Student: The target is an ASCH domain-containing protein from Alphaproteobacteria, and this sequence may be one domain of it: MKSMSIWNPFASLIVKGFKLYETRTWAAPKSLIGQRIGIASTKCIQPGQRAHFDDPEFQRFYERLGLPDKLTDMPNGYMLGSAILEGVELMTPEFMAEVSDEEQAYGWWQEGFYAWRMTDPVEFEKPVQVKGAQGIWNWSAPDGIEAKGRQAPHPSQSADLRWGVRPA
The starting binder is a minibinder of 68 residues: MNLTNAQRIRAGLPPKLTRRHLIIPINNLREDTGDIRAEVRRSGGDPELIASLERAIRDLDAALRRFQ

Computed backbone of the complex, before any changes:
């Protein structure tokens, strides 16, 4: 399975369905579009990761989710689950205007960057310890991995998608 | 009036230059440069580009250490 490493809590937010886009300065390879991608959390907590987690705008949305309130209490250095890389959007002003404040708080949004649309998130019942890598890397899932029940899109994000962030 | 940096930028104000507002973009750049280097290497890319990306990573790591 093609996989990528993401800082917590953002990796957890993707597999739980709270975060709909992974933000990068580079576009995903076209060959990955439509594929299910493994979502791993990074092991070492970085200073920028900590600073983002502590940002009041991020915490305004995150604190309502009932998720761990310390980075050290999250599953770091694990394959957490998977999602479908549905598409890649160039971050234009027009596109970013359609993205919720919550989604923007969960990523690095800047004109000219890329939003990797993640759909059909799956969270594993038990995270699998991994030694991740930079970029896109290959992971072989052990036998007998069980997923948690497939979740409907979370109301805080899916309500915008269900009704569309675009006015009728 | 406590505006966020996003609100300040929309109002034409300079962002607050706090440690948090400097370290987040530097660290994200370091990580994304690492990702790009890995993808260029996997694709059999130009060795001089790989070397340039490695130098950029070292400089970004050095910058991050100055915030510690």
């Amino acid at each position: 399975m093609k996989s990528m490493s993401i800082w917590n809590p953002f990796a957890s937010l993707i597999v739980k369905g709270f975060k709909l886009y992974e933000t990068r300065t580079w576009a995903a390879p076209k060959s990955l579009i439509g594929q299910r991608i493994g979502i791993a959390s990074t092991k070492c907590i970085q200073p920028g990761q900590r600073a983002h987690f502590d940002d009041p705008e991020f915490q305004r949305f995150y604190e309502r989710l009932g998720l761990p309130d310390k980075l050290t209490d999250m599953p770091n250095g694990y394959m957490l689950g998977s999602a479908i890389l549905e598409g890649v959007e160039l971050m234009t002003p027009e596109f970013m205007a359609e993205v919720s404040d919550e989604e923007q708080a969960y990523g690095w949004w800047q004109e000219g960057f890329y939003a990797w649309r993640m759909t059909d998130p799956v969270e594993f019942e038990k995270p699998v310890q991994v030694k991740g890598a930079q970029g896109i890397w290959n992971w072989s899932a052990p036998d007998g991995i069980e997923a948690k029940g497939r979740q409907a899109p979370h109301p805080s994000q899916s309500a915008d998608l269900r009704w569309g962030v675009r006015p009728a | 009036m406590n505006l966020t940096n996003a609100q300040r930028i929309r109002a034409g104000l300079p962002p607050k230059l706090t440690r948090r507002h400097l370290i987040i973009p530097i660290n994200n750049l370091r990580e994304d440069t690492g990702d790009i280097r890995a993808e260029v290497r996997r694709s059999g890319g130009d060795p001089e580009l790989i070397a340039s990306l490695e130098r950029a990573i070292r400089d970004l790591d050095a910058a991050l250490r100055r915030f510690q």
Where on the target does it sit?

Tutor: Mostly against a patch lined with tryptophans. The binder's helix 2 supplies nearly all the contacts, running past the target's Trp7, Trp26 and Trp108, the helical stretch around Pro47, Gly48, Ala51 and His52, and the loop at Gln134 to Ile136. The target's Arg24 adds a positive charge, and its Asp55 a negative one. Keep in mind that a model computes both the structures and the binding changes; nothing here is measured in a lab.

Student: Glu39 lies near the end of the binder's helix 2, beside the target's Trp26 and Ile136. Does E39M leave binding unchanged?

Tutor: No, predicted binding goes up, so E39M joins the baseline. Glu39 touches Trp26 and Ile136, and its side chain hydrogen-bonds to the backbone of Ile136. Met39 gives up that bond but keeps both contacts and adds the target's Gly135. A likely reason is that a nonpolar side chain suits this mostly nonpolar surface better than a charged one.

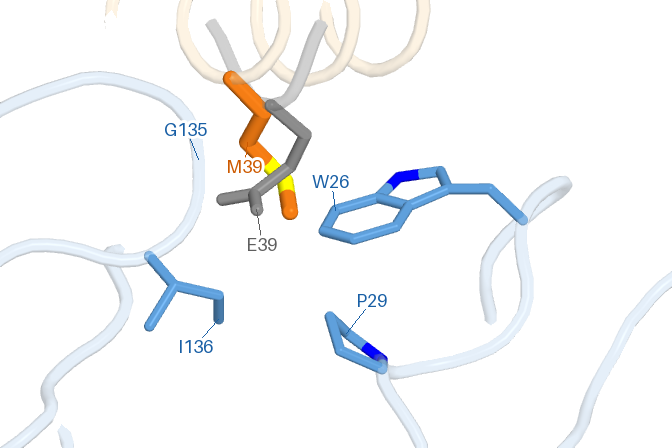
E39M in close-up, with the old side chain in gray, the new one in orange and the target's Trp26, Pro29, Gly135 and Ile136 in blue. The close-ups each come from a single predicted structure, whose polar contacts are dashed; some don't hold up in repeat predictions, and the text doesn't count them.

Student: Next is His21, early in helix 2, near the target's Asp55. Does H21K strengthen or weaken the complex with the target?

Tutor: Neither, according to the prediction, and the baseline keeps His21. The histidine only grazes Asp55, and Lys21 settles on no target residue at all, despite carrying a charge opposite to the aspartate's. The binder's Arg20 also loses a hydrogen bond to the backbone of the target's Ala51. With so little contact before or after, position 21 probably has little to lose here.

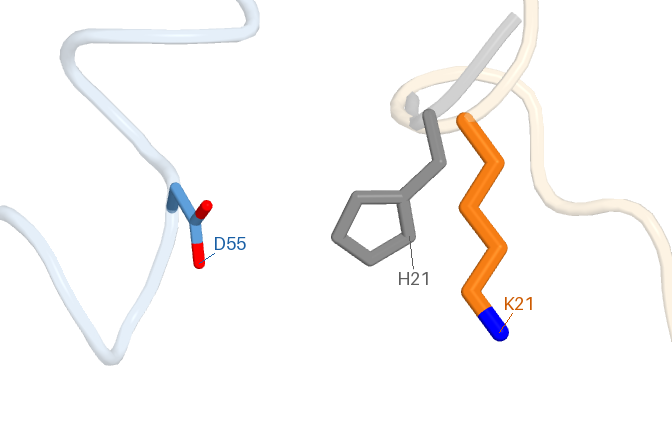
H21K in close-up, with the target's Asp55.

Student: Pro25 is also in helix 2, against the target's Trp108. True or false: P25V would boost the binder's affinity for the target.

Tutor: True, predicted affinity goes up, and P25V is carried forward. Yet Pro25 and Val25 are both nonpolar and both rest on Trp108, so the contacts at this position don't explain the gain. Elsewhere, the binder's Arg10 picks up a hydrogen bond to the backbone of the target's Val99, which may contribute.

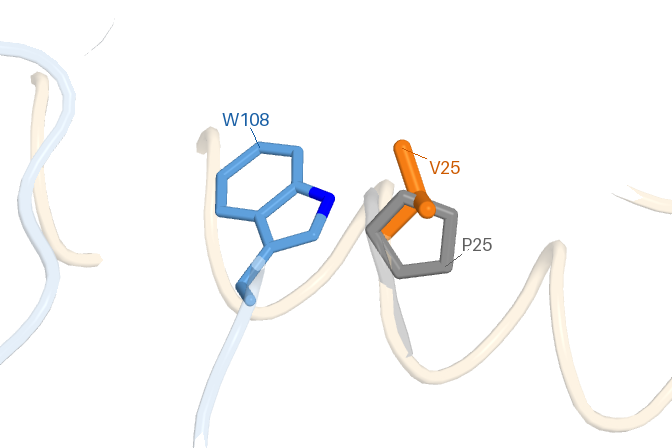
P25V in close-up, with the target's Trp108.

Student: Asn27 faces the target's Trp7 and Gly48 from helix 2, and its side chain hydrogen-bonds to the backbone of Gly48. Does N27D leave binding unchanged?

Tutor: Yes, it is predicted to stay about level, so Asn27 remains in the baseline. Asp27 keeps both contacts and the hydrogen bond to Gly48. The binder's Arg30 gains a bond to the target's Gln46, without a visible benefit overall. Asparagine and aspartate are close in size and both polar, which probably explains why one can stand in for the other.

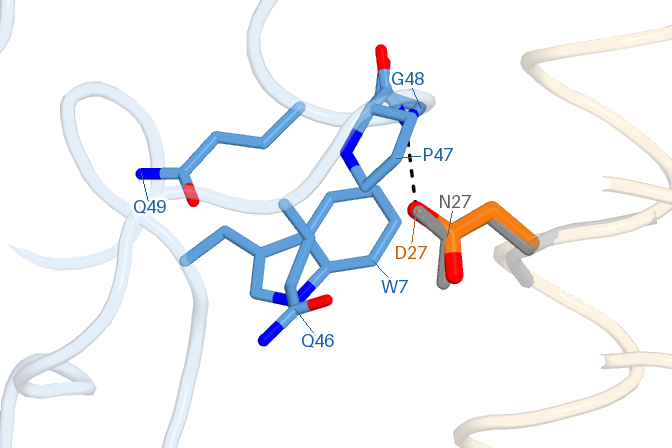
N27D in close-up, with the target's Trp7, Gln46, Pro47, Gly48 and Gln49.

Student: One turn further along helix 2, Glu31 rests on the target's Trp7. Does E31Q strengthen or weaken the complex with the target?

Tutor: It is expected to do neither, and Glu31 stays. Gln31 rests on Trp7 just as the glutamate does. The swap removes a negative charge while barely altering size, so the charge itself seems to matter little at this spot.

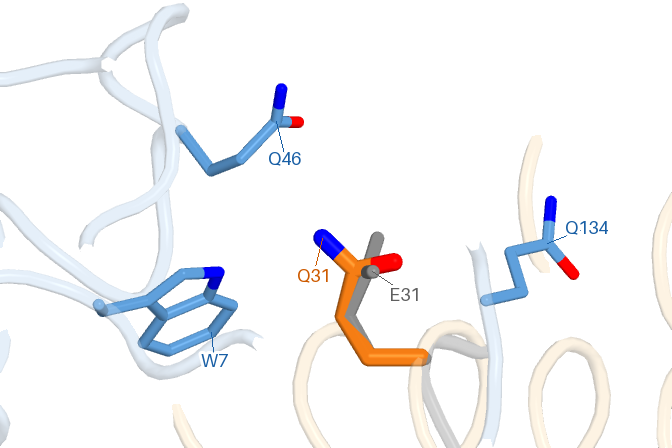
E31Q in close-up, with the target's Trp7, Gln46 and Gln134.

Student: Asp35, in the second half of helix 2, forms a salt bridge with the target's Arg24, and its side chain hydrogen-bonds to the backbone of Gly135. True or false: D35E would boost the binder's affinity for the target.

Tutor: False; predicted affinity goes down, and Asp35 is kept. Glu35 still pairs with Arg24 and still touches Trp26 and Gly135, but the hydrogen bond to Gly135 disappears. Both side chains are acidic, so the extra length of glutamate is the likely problem: the charge survives, the full set of contacts doesn't.

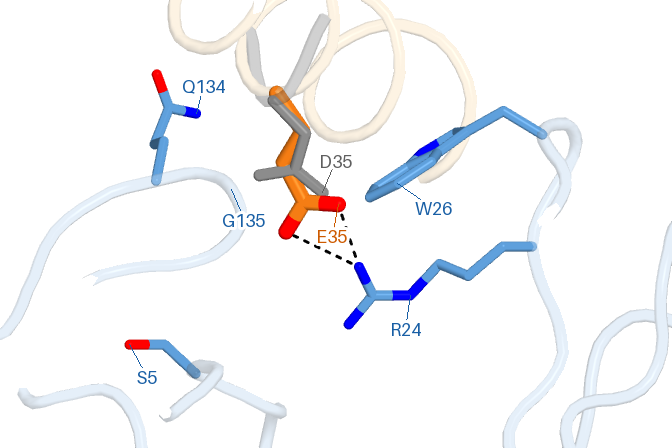
D35E in close-up, with the target's Ser5, Arg24, Trp26, Gln134 and Gly135.

Student: This variant has two substitutions in helix 2: Ile24, which touches the target's Ala51 and His52, and Ala38, which touches Gln134. Does I24L with A38Q leave binding unchanged?

Tutor: No, predicted binding goes down by a large margin, and neither substitution is kept. Leu24 holds on to His52 and reaches Trp108 but loses Ala51, while Gln38 still touches Gln134. The binder's Arg20 also drops a hydrogen bond to the backbone of the target's Asp54. These are modest changes for so large a drop, so the contacts don't fully explain it, and the pair can't tell us which substitution is to blame.

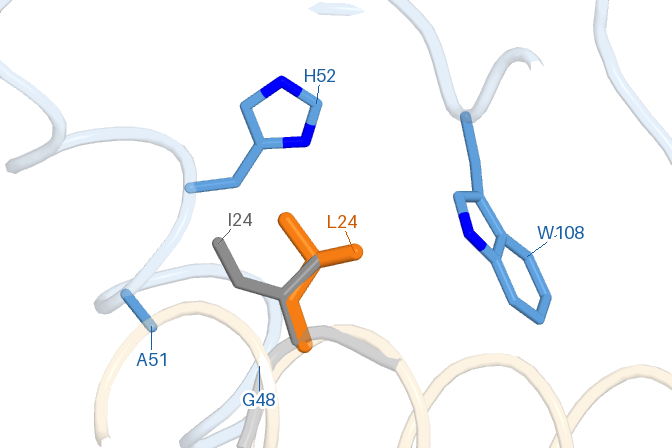
I24L in close-up, with the target's Gly48, Ala51, His52 and Trp108.

Student: Another pair: Asp35 again, with its salt bridge to Arg24, and Ala38 beside Gln134. Does D35L with A38V strengthen or weaken the complex with the target?

Tutor: It weakens it greatly in the prediction, so both original residues stay. Leu35 loses the salt bridge, the bond to Gly135 and the contact with Trp26, and touches only Gln134. Val38 hardly meets Gln134. Farther off, the binder's Asn28 and Glu31 both come away from the target's Trp7. Leucine has no charge to offer Arg24, which probably accounts for part of the loss, though A38V may share in it.

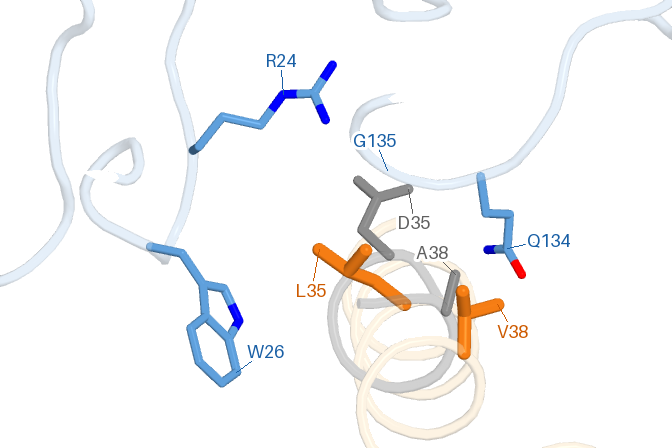
D35L and A38V in close-up, with the target's Arg24, Trp26, Gln134 and Gly135.

Student: Arg37 is in helix 2 too, but has no steady contact with the target. True or false: R37S would boost the binder's affinity for the target.

Tutor: False; modelled affinity stays about level, and Arg37 remains. Ser37 makes no steady contact either. The neighboring Asp35 gains a hydrogen bond to the target's Gln134, but that doesn't shift the outcome. A side chain that isn't touching the target can probably shrink and lose its charge at little cost.

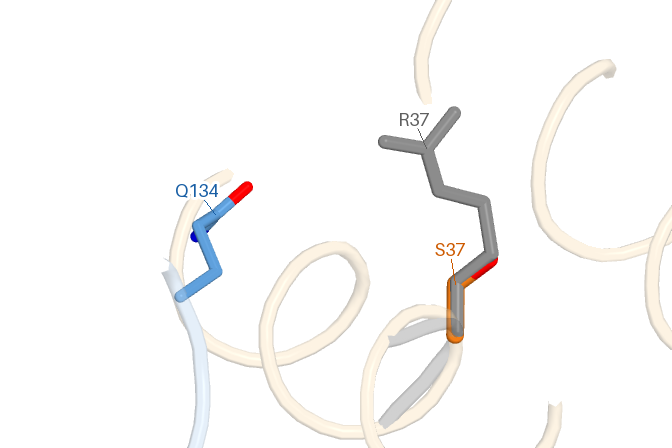
R37S in close-up, with the target's Gln134.

Student: Now N27D returns, joined by a change at Asn28, which sits between the target's Trp7 and Trp108. Does N27D with N28I leave binding unchanged?

Tutor: No, predicted binding goes up, and both substitutions enter the baseline. Asp27 keeps its contacts and its bond to Gly48, and Ile28 touches the same two tryptophans as Asn28 did. The binder's His21 and Ile24 now reach Trp108 as well, and Arg30 bonds to Gln46. Since N27D alone is about neutral, the gain probably depends on N28I, which puts a nonpolar side chain against two aromatic ones. N28I is never tested alone, though, so the two may work together.

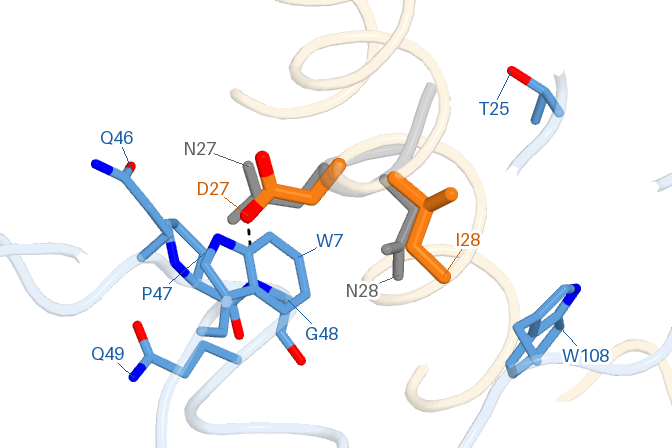
N27D and N28I in close-up, with the target's Trp7, Thr25, Gln46, Pro47, Gly48, Gln49 and Trp108.

Student: Leu22 is in helix 2 but has no steady contact with the target. Does L22Q strengthen or weaken the complex with the target?

Tutor: Neither, by the prediction, and Leu22 stays. Gln22 doesn't settle on the target either. Elsewhere, the binder's His21 gains a hydrogen bond to Asp55 while its Leu64 loses touch with Pro47. Position 22 seems to lie outside the contact surface, so its polarity counts for little.

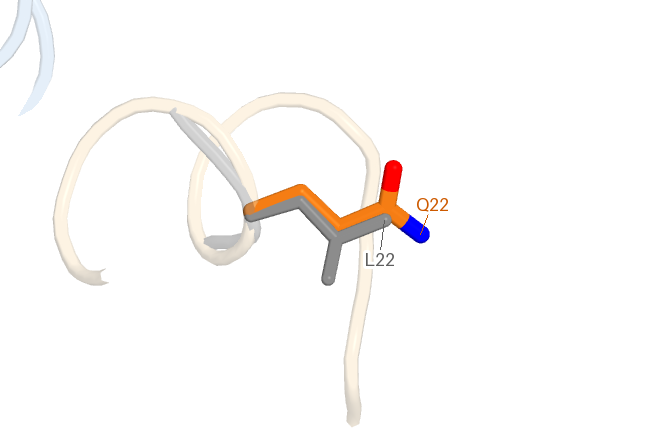
L22Q in close-up, with no target residue near enough to be drawn.

Student: Moving to helix 1, Gln7 has no steady contact with the target. True or false: Q7K would boost the binder's affinity for the target.

Tutor: False; predicted affinity stays about level, and Gln7 is retained. Lys7 comes only marginally near the target's Asp101, so the opposite charges probably have little effect. Around it, contacts trade places: the binder's Met1 picks up His52, Glu57 and Ala105, while Thr4, Ala6 and Ile9 lose Glu57, Gln104 and Met96 respectively.

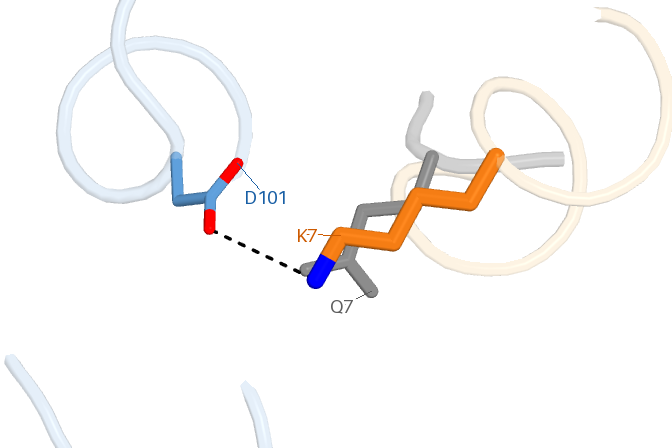
Q7K in close-up, with the target's Asp101.

Student: Back in helix 2, Leu29 makes only a marginal contact with the target's Thr25. Does L29K leave binding unchanged?

Tutor: Yes, it is predicted to be about unchanged, and Leu29 stays. Lys29 makes equally slight contact with Thr25 and Phe113. With so little touching the target either way, swapping a nonpolar side chain for a charged one probably costs little here.

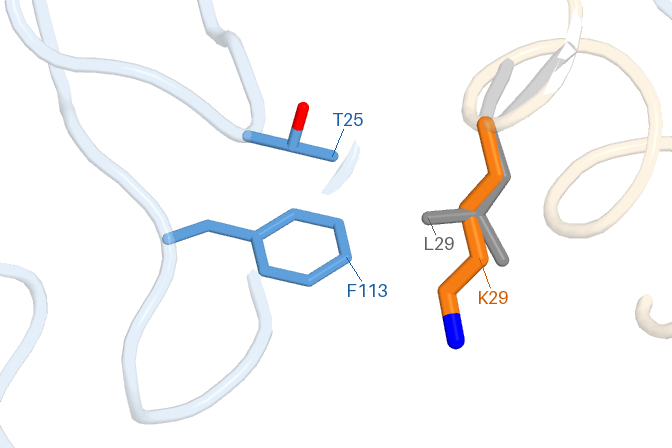
L29K in close-up, with the target's Thr25 and Phe113.

Student: The baseline now has Asp27 and Ile28 close to Glu31, which still rests on the target's Trp7. In this new setting, does E31Q strengthen or weaken the complex with the target?

Tutor: The model expects neither, and Glu31 stays. Gln31 keeps the contact with Trp7. That matches the result in the earlier background, which supports the inference that size matters more than charge at this position.

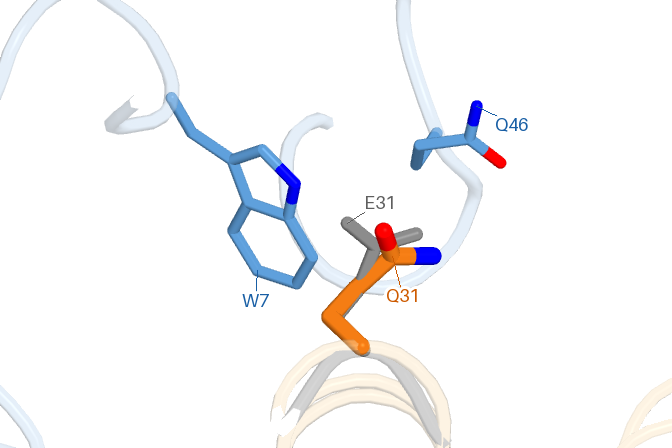
E31Q in close-up in the newer baseline, with the target's Trp7 and Gln46.

Student: Asp27 now bonds to the backbone of the target's Gly48 and touches Trp7. True or false: D27K would boost the binder's affinity for the target.

Tutor: False; predicted affinity falls by a large margin, and Asp27 stays. The model can no longer place the complex with confidence, so there are no reliable new contacts to read. Asparagine and aspartate both work here, so a negative charge isn't essential. Lysine's greater length, its positive charge or both may be what the site rejects.

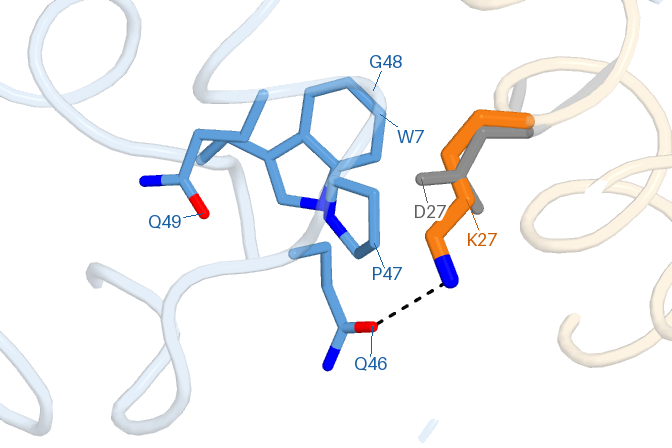
D27K in close-up, with the target's Trp7, Gln46, Pro47, Gly48 and Gln49.

Student: What about a nonpolar residue in the same place? Does D27L leave binding unchanged?

Tutor: No, predicted binding drops greatly, and Asp27 is kept. Leu27 touches Pro47 and Gly48 but loses Trp7 and the hydrogen bond to Gly48's backbone. The binder's Arg20 gains a salt bridge with Asp55, which doesn't make up for it. Leucine's side chain can't hydrogen-bond, a likely part of the cost.

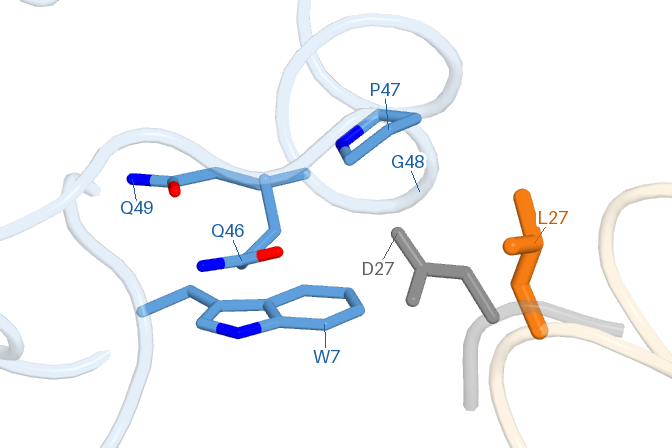
D27L in close-up, with the target's Trp7, Gln46, Pro47, Gly48 and Gln49.

Student: Ala11 is in helix 1, with no steady contact with the target. Does A11L strengthen or weaken the complex with the target?

Tutor: It should do neither, and Ala11 stays. Leu11 finds no steady contact despite its larger size. The binder's Arg10 loses a bond to the backbone of Ala97, and Leu64 loses Pro47, yet the prediction holds about level. Extra nonpolar bulk probably brings little when it doesn't meet the target.

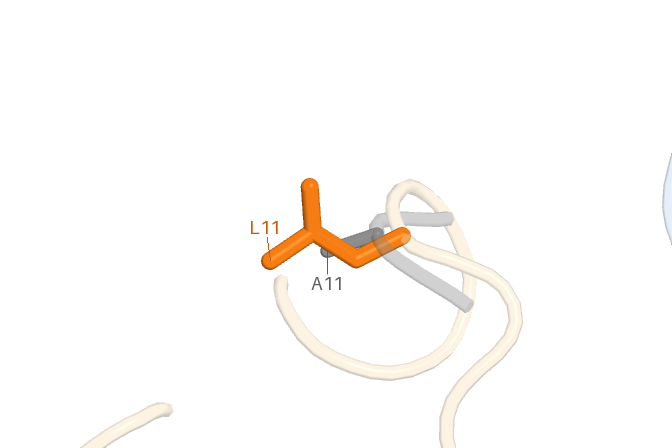
A11L in close-up, with no target residue near enough to be drawn.

Student: Ile23, in helix 2, rests on the target's Pro47 and Ala51. True or false: I23R would boost the binder's affinity for the target.

Tutor: False; predicted affinity drops by a large margin, and Ile23 stays. Arg23 still touches Pro47 and Ala51, but the binder's Arg30 loses its bond to Gln46, and Leu64 loses Pro47. A long, charged side chain is probably a poor match for two small nonpolar residues, even though it still touches them.

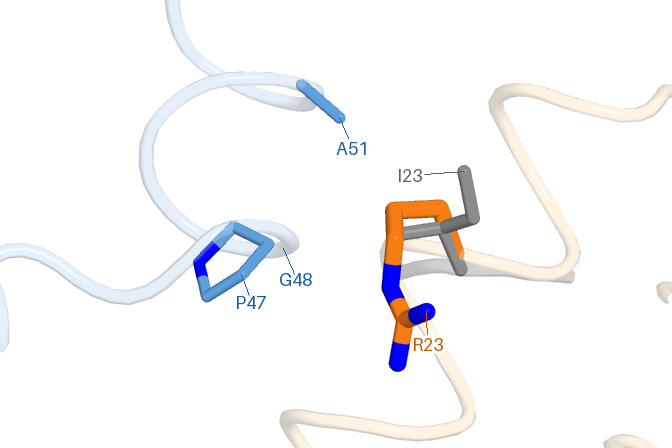
I23R in close-up, with the target's Pro47, Gly48 and Ala51.

Student: So which design comes out best?

Tutor: The baseline as it now stands, carrying P25V, N27D, N28I and E39M. It is predicted to bind far better than the starting design, with a confidently modelled interface, though whether it binds in reality is unknown.
Its sequence is: MNLTNAQRIRAGLPPKLTRRHLIIVIDILREDTGDIRAMVRRSGGDPELIASLERAIRDLDAALRRFQ

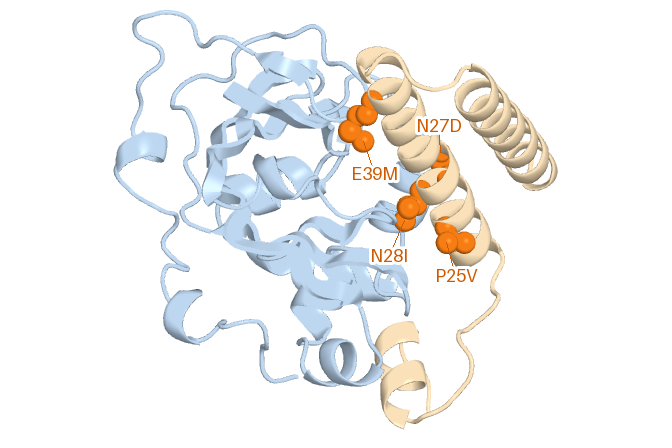
The whole final complex, with the target in pale blue, the binder in pale orange and the side chains that differ from the start as orange spheres.

Student: What does this target want from a binder, then?

Tutor: The predictions favor a helix that is nonpolar where it meets the tryptophans and polar at a few exact points. Position 23 favors isoleucine against Pro47 and Ala51, and arginine there is costly. Position 25 favors valine over proline at Trp108. Isoleucine at 28, between Trp7 and Trp108, looks helpful, though it is only tested alongside N27D. Methionine at 39 suits Trp26 and Ile136 better than glutamate.

Position 27 needs a short polar side chain that can bond to Gly48's backbone: asparagine or aspartate, not lysine or leucine. Position 35 favors aspartate, which pairs with Arg24 and bonds to Gly135; glutamate is worse, and leucine does badly in a pair with A38V. Keeping Ile24 and Ala38 is the cautious choice, since their changes are only tested in combinations.

Position 31 accepts glutamate or glutamine against Trp7. The single changes tried at 7, 11, 21, 22, 29 and 37 make little predicted difference, so those positions offer freedom rather than affinity. Above all, avoid putting a long charged side chain at 23 or 27, or giving up the acid that meets Arg24.